Researcher: The target is a DUF177 domain-containing protein from Chromatiales, and the binder is an antibody Fv.

Target sequence: MLTFPRTAQADPAEIESVFKEELAAMAPDELPLQRGMAHGSVADGERLSAMVIRADIDADHVRIRAGLFFSSVVAGCACHNDPTPMAEEAEYCEASFEIERPGGSTVVRLLD

Starting design: VH: QVQLQESGPGLVAPSQSLSITCTVSGFSLTDSIVNWVRQPPGKGLEWLGMIEPGDYIFYNSALKSRLSISKDNSKSQVFLKMNSLHTDDTARYYCARDEQMVPAYWGQGTTLTVSS VL: DIVLTQSPASLSASVGETVTITCRASGNIGDHLAWYQQKQGKSPQLLVYYTDDLNDGVPSRFSGSGSGTQYSLKINSLQPEDFGSYYCQHIDASSSTFGGGTKLEIK

Backbone model:
Amino acid sequence: MLTFPRTAQADPAEIESVFKEELAAMAPDELPLQRGMAHGSVADGERLSAMVIRADIDADHVRIRAGLFFSSVVAGCACHNDPTPMAEEAEYCEASFEIERPGGSTVVRLLD
Amino acid sequence: QVQLQESGPGLVAPSQSLSITCTVSGFSLTDSIVNWVRQPPGKGLEWLGMIEPGDYIFYNSALKSRLSISKDNSKSQVFLKMNSLHTDDTARYYCARDEQMVPAYWGQGTTLTVSS
Amino acid sequence: DIVLTQSPASLSASVGETVTITCRASGNIGDHLAWYQQKQGKSPQLLVYYTDDLNDGVPSRFSGSGSGTQYSLKINSLQPEDFGSYYCQHIDASSSTFGGGTKLEIK
């Protein structure tokens, strides 16, 4: 179950920074990066970064639209005697995070 | 407090190269988007390019062959280089840091004059 | 590439009037549109992001609206300090573009 407990309890002025910290600490495979990928074949969230586009806060929820910056690699590298590393691609997708207060239970939806 | 300050040569001759430095403070360059934008005298804003987290770089397609953006995280600096200058490149050059996916914090800009 | 067409290119209005500036996109931009004010000799200042979200410190007489390809900035009850140029901007994941600008002159 995906949770953002710190974000769910943060003051409105701190919501964006707390969300970014919590997201950065999260295992990347908890996020829909593979489905949000546009260029490569295997998503790589090792250097995942986020920017908050919009945050709507009420008594019961924190709703965040975020831009997610990550990378991908192209599967099927040139593998024989060529030591060329796999190609990396810049990836970007947007997702909504609907975070219940105060416990932080979260639904993530990939956006266009 | 977020601050950006551009510095450049001021005056250069045609056909030479430009190098402008954006020195930043009050935020981590590593996880930020920094844009370069220019404005010719009396004209509108023109986006030149940006550097994203993960060191990915994107350029204005019309200028891509002449532009290079890079950064040095340890010095808190972003660099813009432009080759093969001509008088149309005379402009004020800005760097700007994104917030909410838009350039929200702008430097004062630095003027480049390309003399014919 | 997305092209933004701003109109009008210039506009004169009296203090207290309400004005609307438009920005038309060549394709759907998903509400990723910002508005800036630039006073002569100064850096651009962000007014509105994501179509209708007001940046901190911006007076409530400014408002943005729109969807799809059609967007507007409205300034209610113009003040003398609203004189200057206004730009719309679209950013996608790998590029950005500005509109051509609107010069607002106060009578």

How does the starting design sit?

Modeller: It lies across the target's strands. Every structure and binding effect here is computed, not measured. HC and LC mark the binder's heavy and light chains, each numbered sequentially.

HC Met101 rests against target Met51, Ile53, Phe69 and Tyr92, a hydrophobic patch that HC Ile33 also touches. HC Tyr56 reaches target Ser71, Glu89 and Ala90. LC Tyr50 meets target Ile53, Arg54 and Arg65, while LC Asp52 and LC Asp53 form salt bridges with target Arg54.

Researcher: Does HC Val34→Ile outperform the starting design at binding?

Modeller: No, it is predicted to underperform. The valine has no steady target contact, and the isoleucine variant cannot be placed reliably, so contacts do not explain the loss. The starting design remains the parent sequence, the best so far, on which the next step builds.

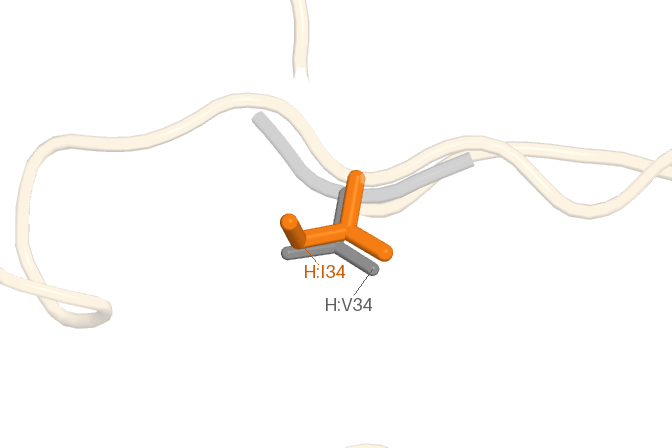
HC Val34→Ile, with the old side chain gray and the new one orange; target residues, blue in close-ups, are too distant to appear here. Here and below, any dashes link polar atoms that lie close in one sampled model; the text goes by what most predictions agree on, which may be fewer bonds.

Researcher: Does HC Met101→Leu bind more tightly than the parent sequence?

Modeller: Yes, predicted binding is tighter, and the substitution is carried forward. Leucine keeps methionine's contacts with target Met51, Ile53 and Phe69 but gives up Tyr92. HC Tyr56 also trades packing against target Ser71 for a hydrogen bond to it. That bond, or a less flexible side chain on the hydrophobic patch, may account for the gain.

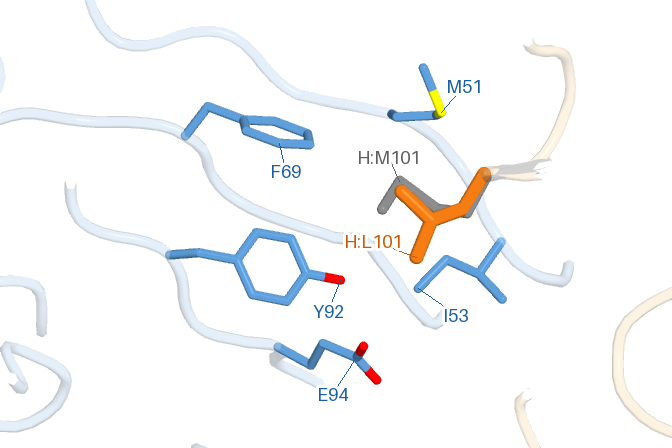
HC Met101→Leu with target Met51, Ile53, Phe69 and Tyr92.

Researcher: Should I expect HC Ile33→Ser together with LC Tyr50→Phe to leave binding intact, or change it?

Modeller: Expect a large change for the worse. In the parent sequence, the isoleucine touches target Met51 and Phe69, and the tyrosine hydrogen-bonds to target Arg65. The variant has no dependable binding position. Losing hydrophobic bulk or losing the tyrosine hydroxyl could be responsible, but this step cannot separate them.

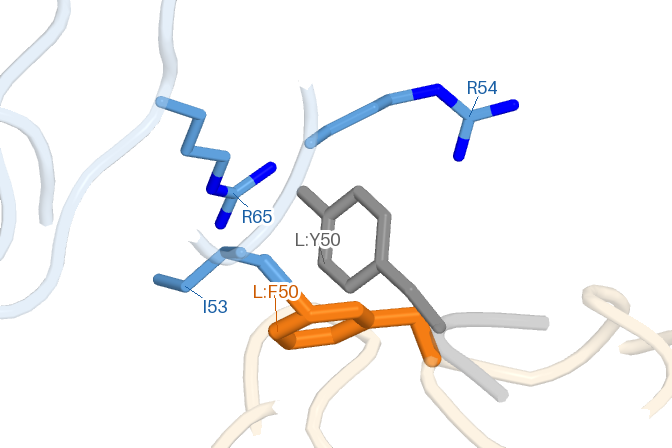
LC Tyr50→Phe with target Ile53, Arg54 and Arg65.

Researcher: Does HC Gln100→Lys outperform the parent sequence?

Modeller: No, it is predicted to underperform badly. Glutamine hydrogen-bonds to target Glu16 and leans against target Ile53. Lysine might seem a natural partner for that glutamate, yet no convincing complex emerges. The neutral amide may suit a partly hydrophobic setting better than a charge does.

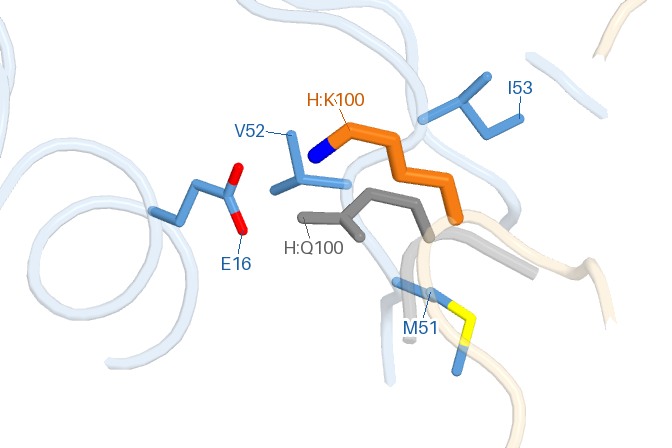
HC Gln100→Lys with target Glu16, Met51, Val52 and Ile53.

Researcher: Does HC Pro53→Val bind the target more tightly?

Modeller: No, modelled binding is weaker. Valine keeps proline's contact with target Ser49 and adds Phe69, and the HC Gly54 backbone gains a hydrogen bond to target Arg47. HC Tyr56 gains packing against target Phe70 and Ser71 but loses it at Glu89, while LC Tyr50 loses its contact with target Arg54 and its hydrogen bond to Arg65. The losses elsewhere may outweigh the local gains.

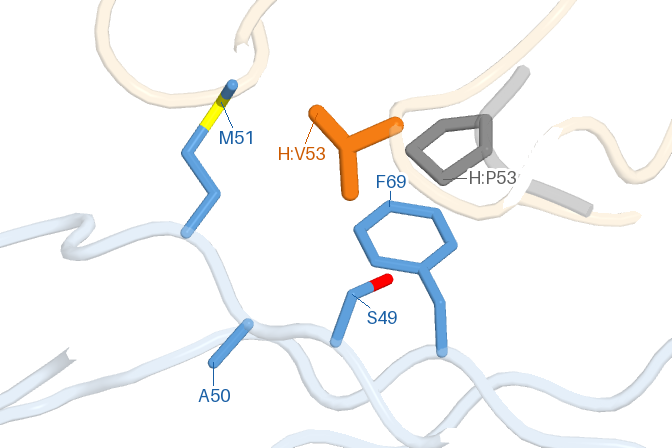
HC Pro53→Val with target Ser49, Ala50, Met51 and Phe69.

Researcher: Would HC Leu101→Phe leave binding intact, or change it?

Modeller: The prediction is a change much for the worse. Leucine fits against target Met51, Ile53 and Phe69, whereas the phenylalanine variant finds no reliable placement. The ring is hydrophobic too, but is probably too broad and rigid for this spot.

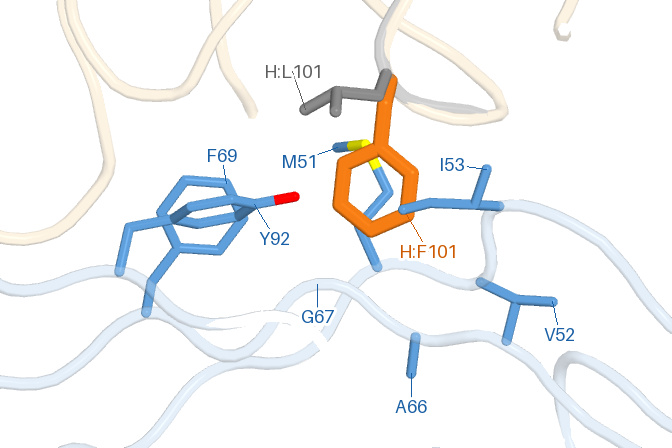
HC Leu101→Phe, laid onto the earlier design's pose, with target Met51, Ile53, Phe69 and Tyr92.

Researcher: Does HC Leu101→Trp outperform the parent sequence?

Modeller: No, it falls far short in the predictions. Leucine's hydrophobic contacts give way to an uncertain arrangement. Tryptophan is larger still, which supports the inference that this patch prefers a nonaromatic chain. Leucine stays in the parent sequence.

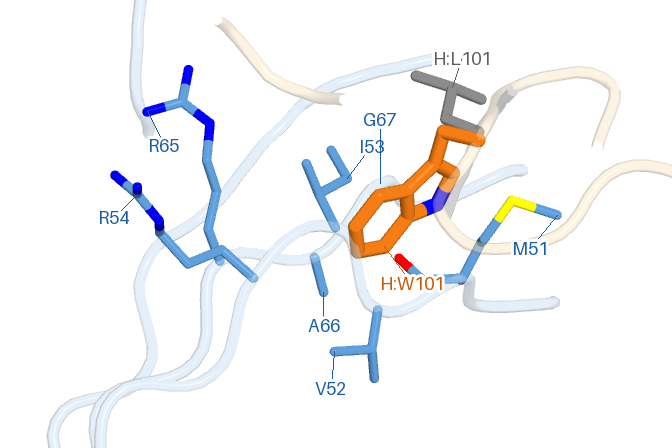
HC Leu101→Trp, laid onto the earlier design's pose, with target Met51, Ile53, Arg54 and Arg65.

Researcher: Does LC Tyr50→Asp bind more tightly?

Modeller: No, computed binding is far weaker. Tyrosine lies against target Ile53, Arg54 and Arg65 and hydrogen-bonds to the last. With aspartate, the binder's position is unresolved. A negative charge near arginines looks attractive, but such a short side chain probably cannot replace the ring's packing surface.

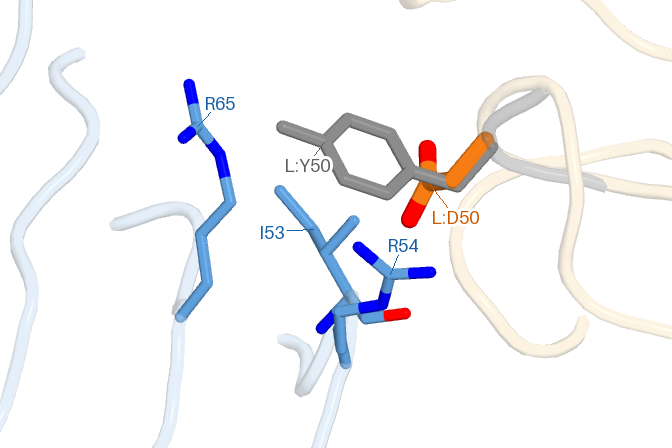
LC Tyr50→Asp, laid onto the earlier design's pose, with target Ile53, Arg54 and Arg65.

Researcher: Should I expect HC Pro53→Arg to preserve binding, or change it?

Modeller: Expect a change for the worse. Proline touches target Ser49, and the arginine variant gives no trustworthy contacts to compare. Since valine also does worse here, proline may help by constraining the shape of its loop, CDR-H2.

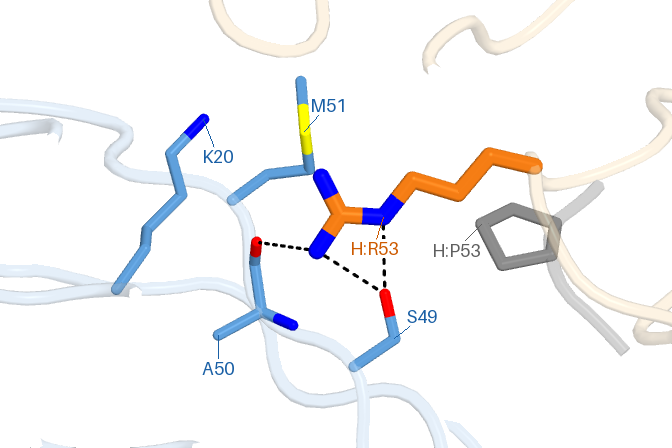
HC Pro53→Arg with target Lys20, Ser49, Ala50 and Met51.

Researcher: Does HC Glu52→Asp combined with HC Leu101→Met outperform the parent sequence?

Modeller: Yes, the pair is predicted to outperform it, and both are carried forward. The shorter aspartate keeps glutamate's contact with target Phe69 and adds a hydrogen bond to target Ser49. Methionine keeps leucine's contacts and regains target Tyr92.

The binder also shifts. HC Met50 and HC Tyr56 now meet target Phe69, and HC Tyr56 hydrogen-bonds to the backbone of target Arg47, giving up its bond to Ser71 and its packing against Glu89. HC Pro53 leaves target Ser49. Because restoring methionine undoes an earlier gain, this design differs from the start only by HC Asp52. That points to the aspartate as useful, though leucine is untested alongside it.

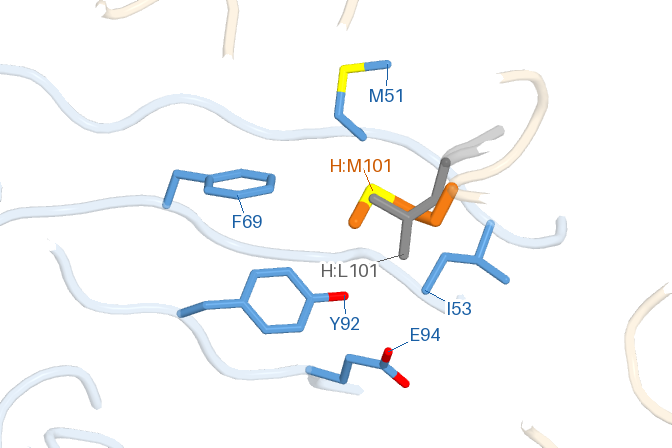
HC Leu101→Met with target Met51, Ile53, Phe69 and Tyr92.

Researcher: Does HC Phe58→Ile bind more tightly than this new parent sequence?

Modeller: No, predicted binding is much weaker. Phenylalanine spans target Phe69, Ala90, Glu91 and Tyr92, while the isoleucine variant has no well-defined fit. A smaller, branched side chain probably cannot cover the same surface as a flat ring.

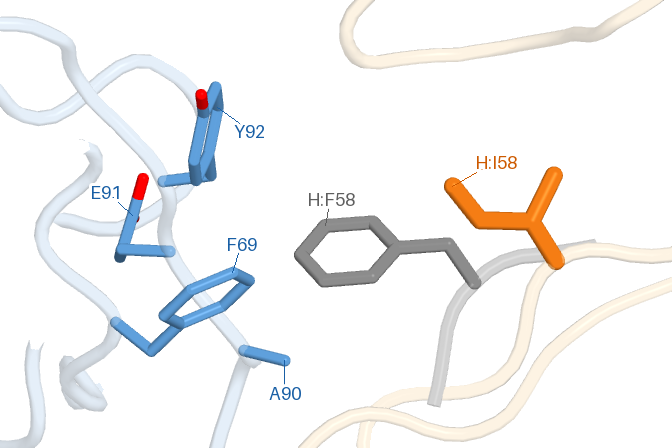
HC Phe58→Ile with target Phe69, Ala90, Glu91 and Tyr92.

Researcher: Would HC Gly54→Asn with LC Tyr50→Phe leave binding intact, or change it?

Modeller: They leave predicted binding about intact, and neither is carried forward. Glycine only grazes target Ser49, whereas asparagine sits against it and hydrogen-bonds with target Arg47. Phenylalanine keeps tyrosine's contacts with target Ile53 and Arg65 and adds Arg54. The hydroxyl may be dispensable in this pose, or the substitutions may offset each other.

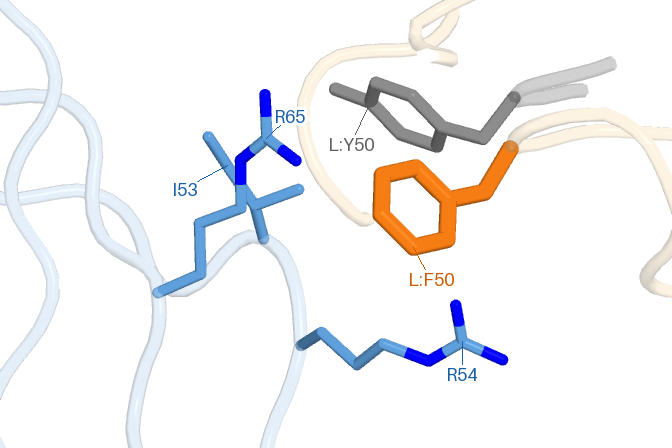
LC Tyr50→Phe beside target Ile53, Arg54 and Arg65.

Researcher: Does HC Gly54→Ala outperform the parent sequence?

Modeller: Yes, by a large predicted margin, and the variant becomes the parent sequence. In place of glycine's faint touch on target Ser49, alanine makes a backbone hydrogen bond to target Arg47. That bond alone is unlikely to explain the gain, since it also appears in the HC Val53 and HC Asn54 variants. A methyl group may steady the loop without asparagine's extra bulk.

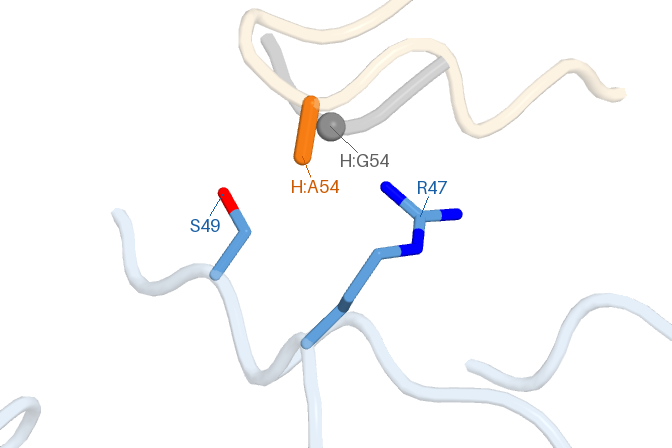
HC Gly54→Ala with target Arg47 and Ser49.

Researcher: Does HC Tyr56→Phe bind more tightly?

Modeller: No, modelled binding is far weaker. Tyrosine hydrogen-bonds to the backbone of target Arg47 and nestles among Arg47, Ser49, Phe69, Phe70, Ser71 and Ala90. Phenylalanine instead lies against target Ser71, Glu88, Glu89 and Ala90. HC Asp52 loses its bond to target Ser49, and HC Met50 and HC Phe58 lose target Phe69, although HC Pro53 gains it. The hydroxyl seems to anchor the whole loop.

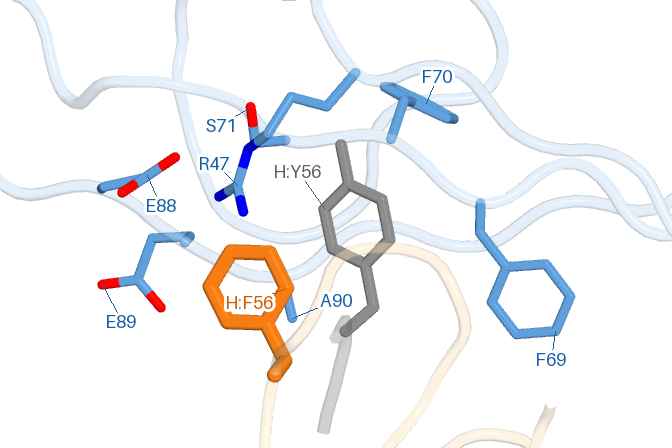
HC Tyr56→Phe with target Arg47, Phe69, Ser71, Glu88, Glu89 and Ala90.

Researcher: Should I expect HC Phe58→Glu to leave binding intact, or change it?

Modeller: Expect a sharp change for the worse. The ring covers target Phe69, Ala90, Glu91 and Tyr92, and with glutamate the complex cannot be modelled with confidence. Lost aromatic packing would explain both this result and the isoleucine one, and repulsion from target Glu91 may add to it.

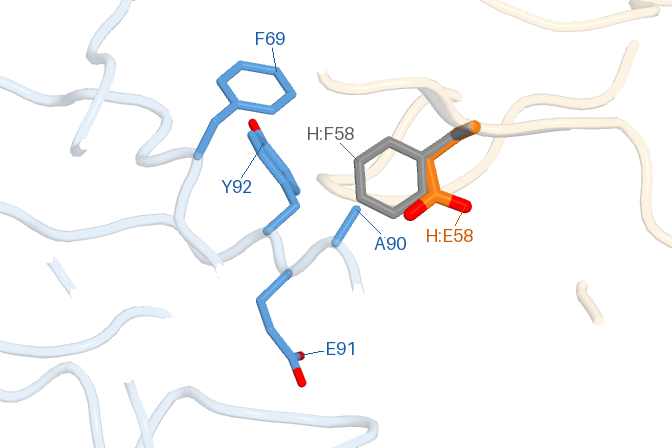
HC Phe58→Glu, laid onto the earlier design's pose, with target Phe69, Ala90, Glu91 and Tyr92.

Researcher: Which design comes out best overall?

Modeller: The one carrying HC Glu52→Asp and HC Gly54→Ala, with HC Met101 as at the start. It is predicted to bind far better than the starting design, and its interface is modelled with confidence.

Final design: VH: QVQLQESGPGLVAPSQSLSITCTVSGFSLTDSIVNWVRQPPGKGLEWLGMIDPADYIFYNSALKSRLSISKDNSKSQVFLKMNSLHTDDTARYYCARDEQMVPAYWGQGTTLTVSS VL: DIVLTQSPASLSASVGETVTITCRASGNIGDHLAWYQQKQGKSPQLLVYYTDDLNDGVPSRFSGSGSGTQYSLKINSLQPEDFGSYYCQHIDASSSTFGGGTKLEIK

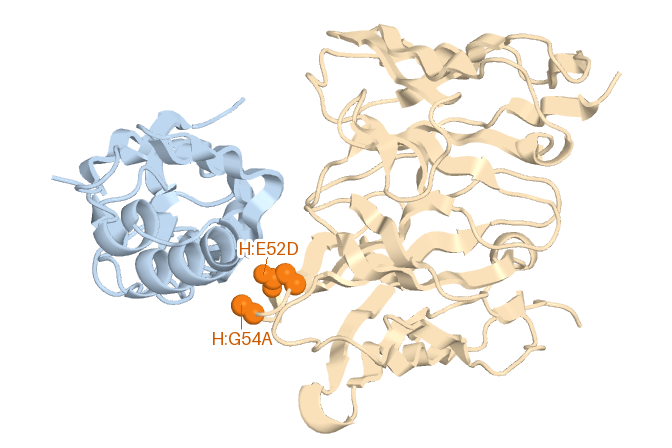
The final complex, with the target pale blue, the binder pale orange and side chains that differ from the start as orange spheres.

Researcher: What does this target want from a binder?

Modeller: The predictions favor covering target Met51, Ile53, Phe69 and Tyr92 with hydrophobic side chains of suitable shape. That means methionine or leucine at HC position 101 and an aromatic ring at HC Phe58, supported by HC Ile33 and HC Met50. Beside that patch, they favor hydrogen bonds from the short HC Asp52 to target Ser49, and from HC Tyr56 and the HC Ala54 backbone to target Arg47, with HC Pro53 retained.

They also favor neutral HC Gln100 and a ring at LC position 50 against target Ile53. The charged edge is met by salt bridges from LC Asp31 to target Arg65 and from LC Asp53 to target Arg54, though no step tests those. The predictions argue against aromatic bulk at HC position 101, removing the HC Tyr56 hydroxyl, enlarging HC Val34 to isoleucine, and trading a packing side chain for a charge, even when an opposite charge lies nearby.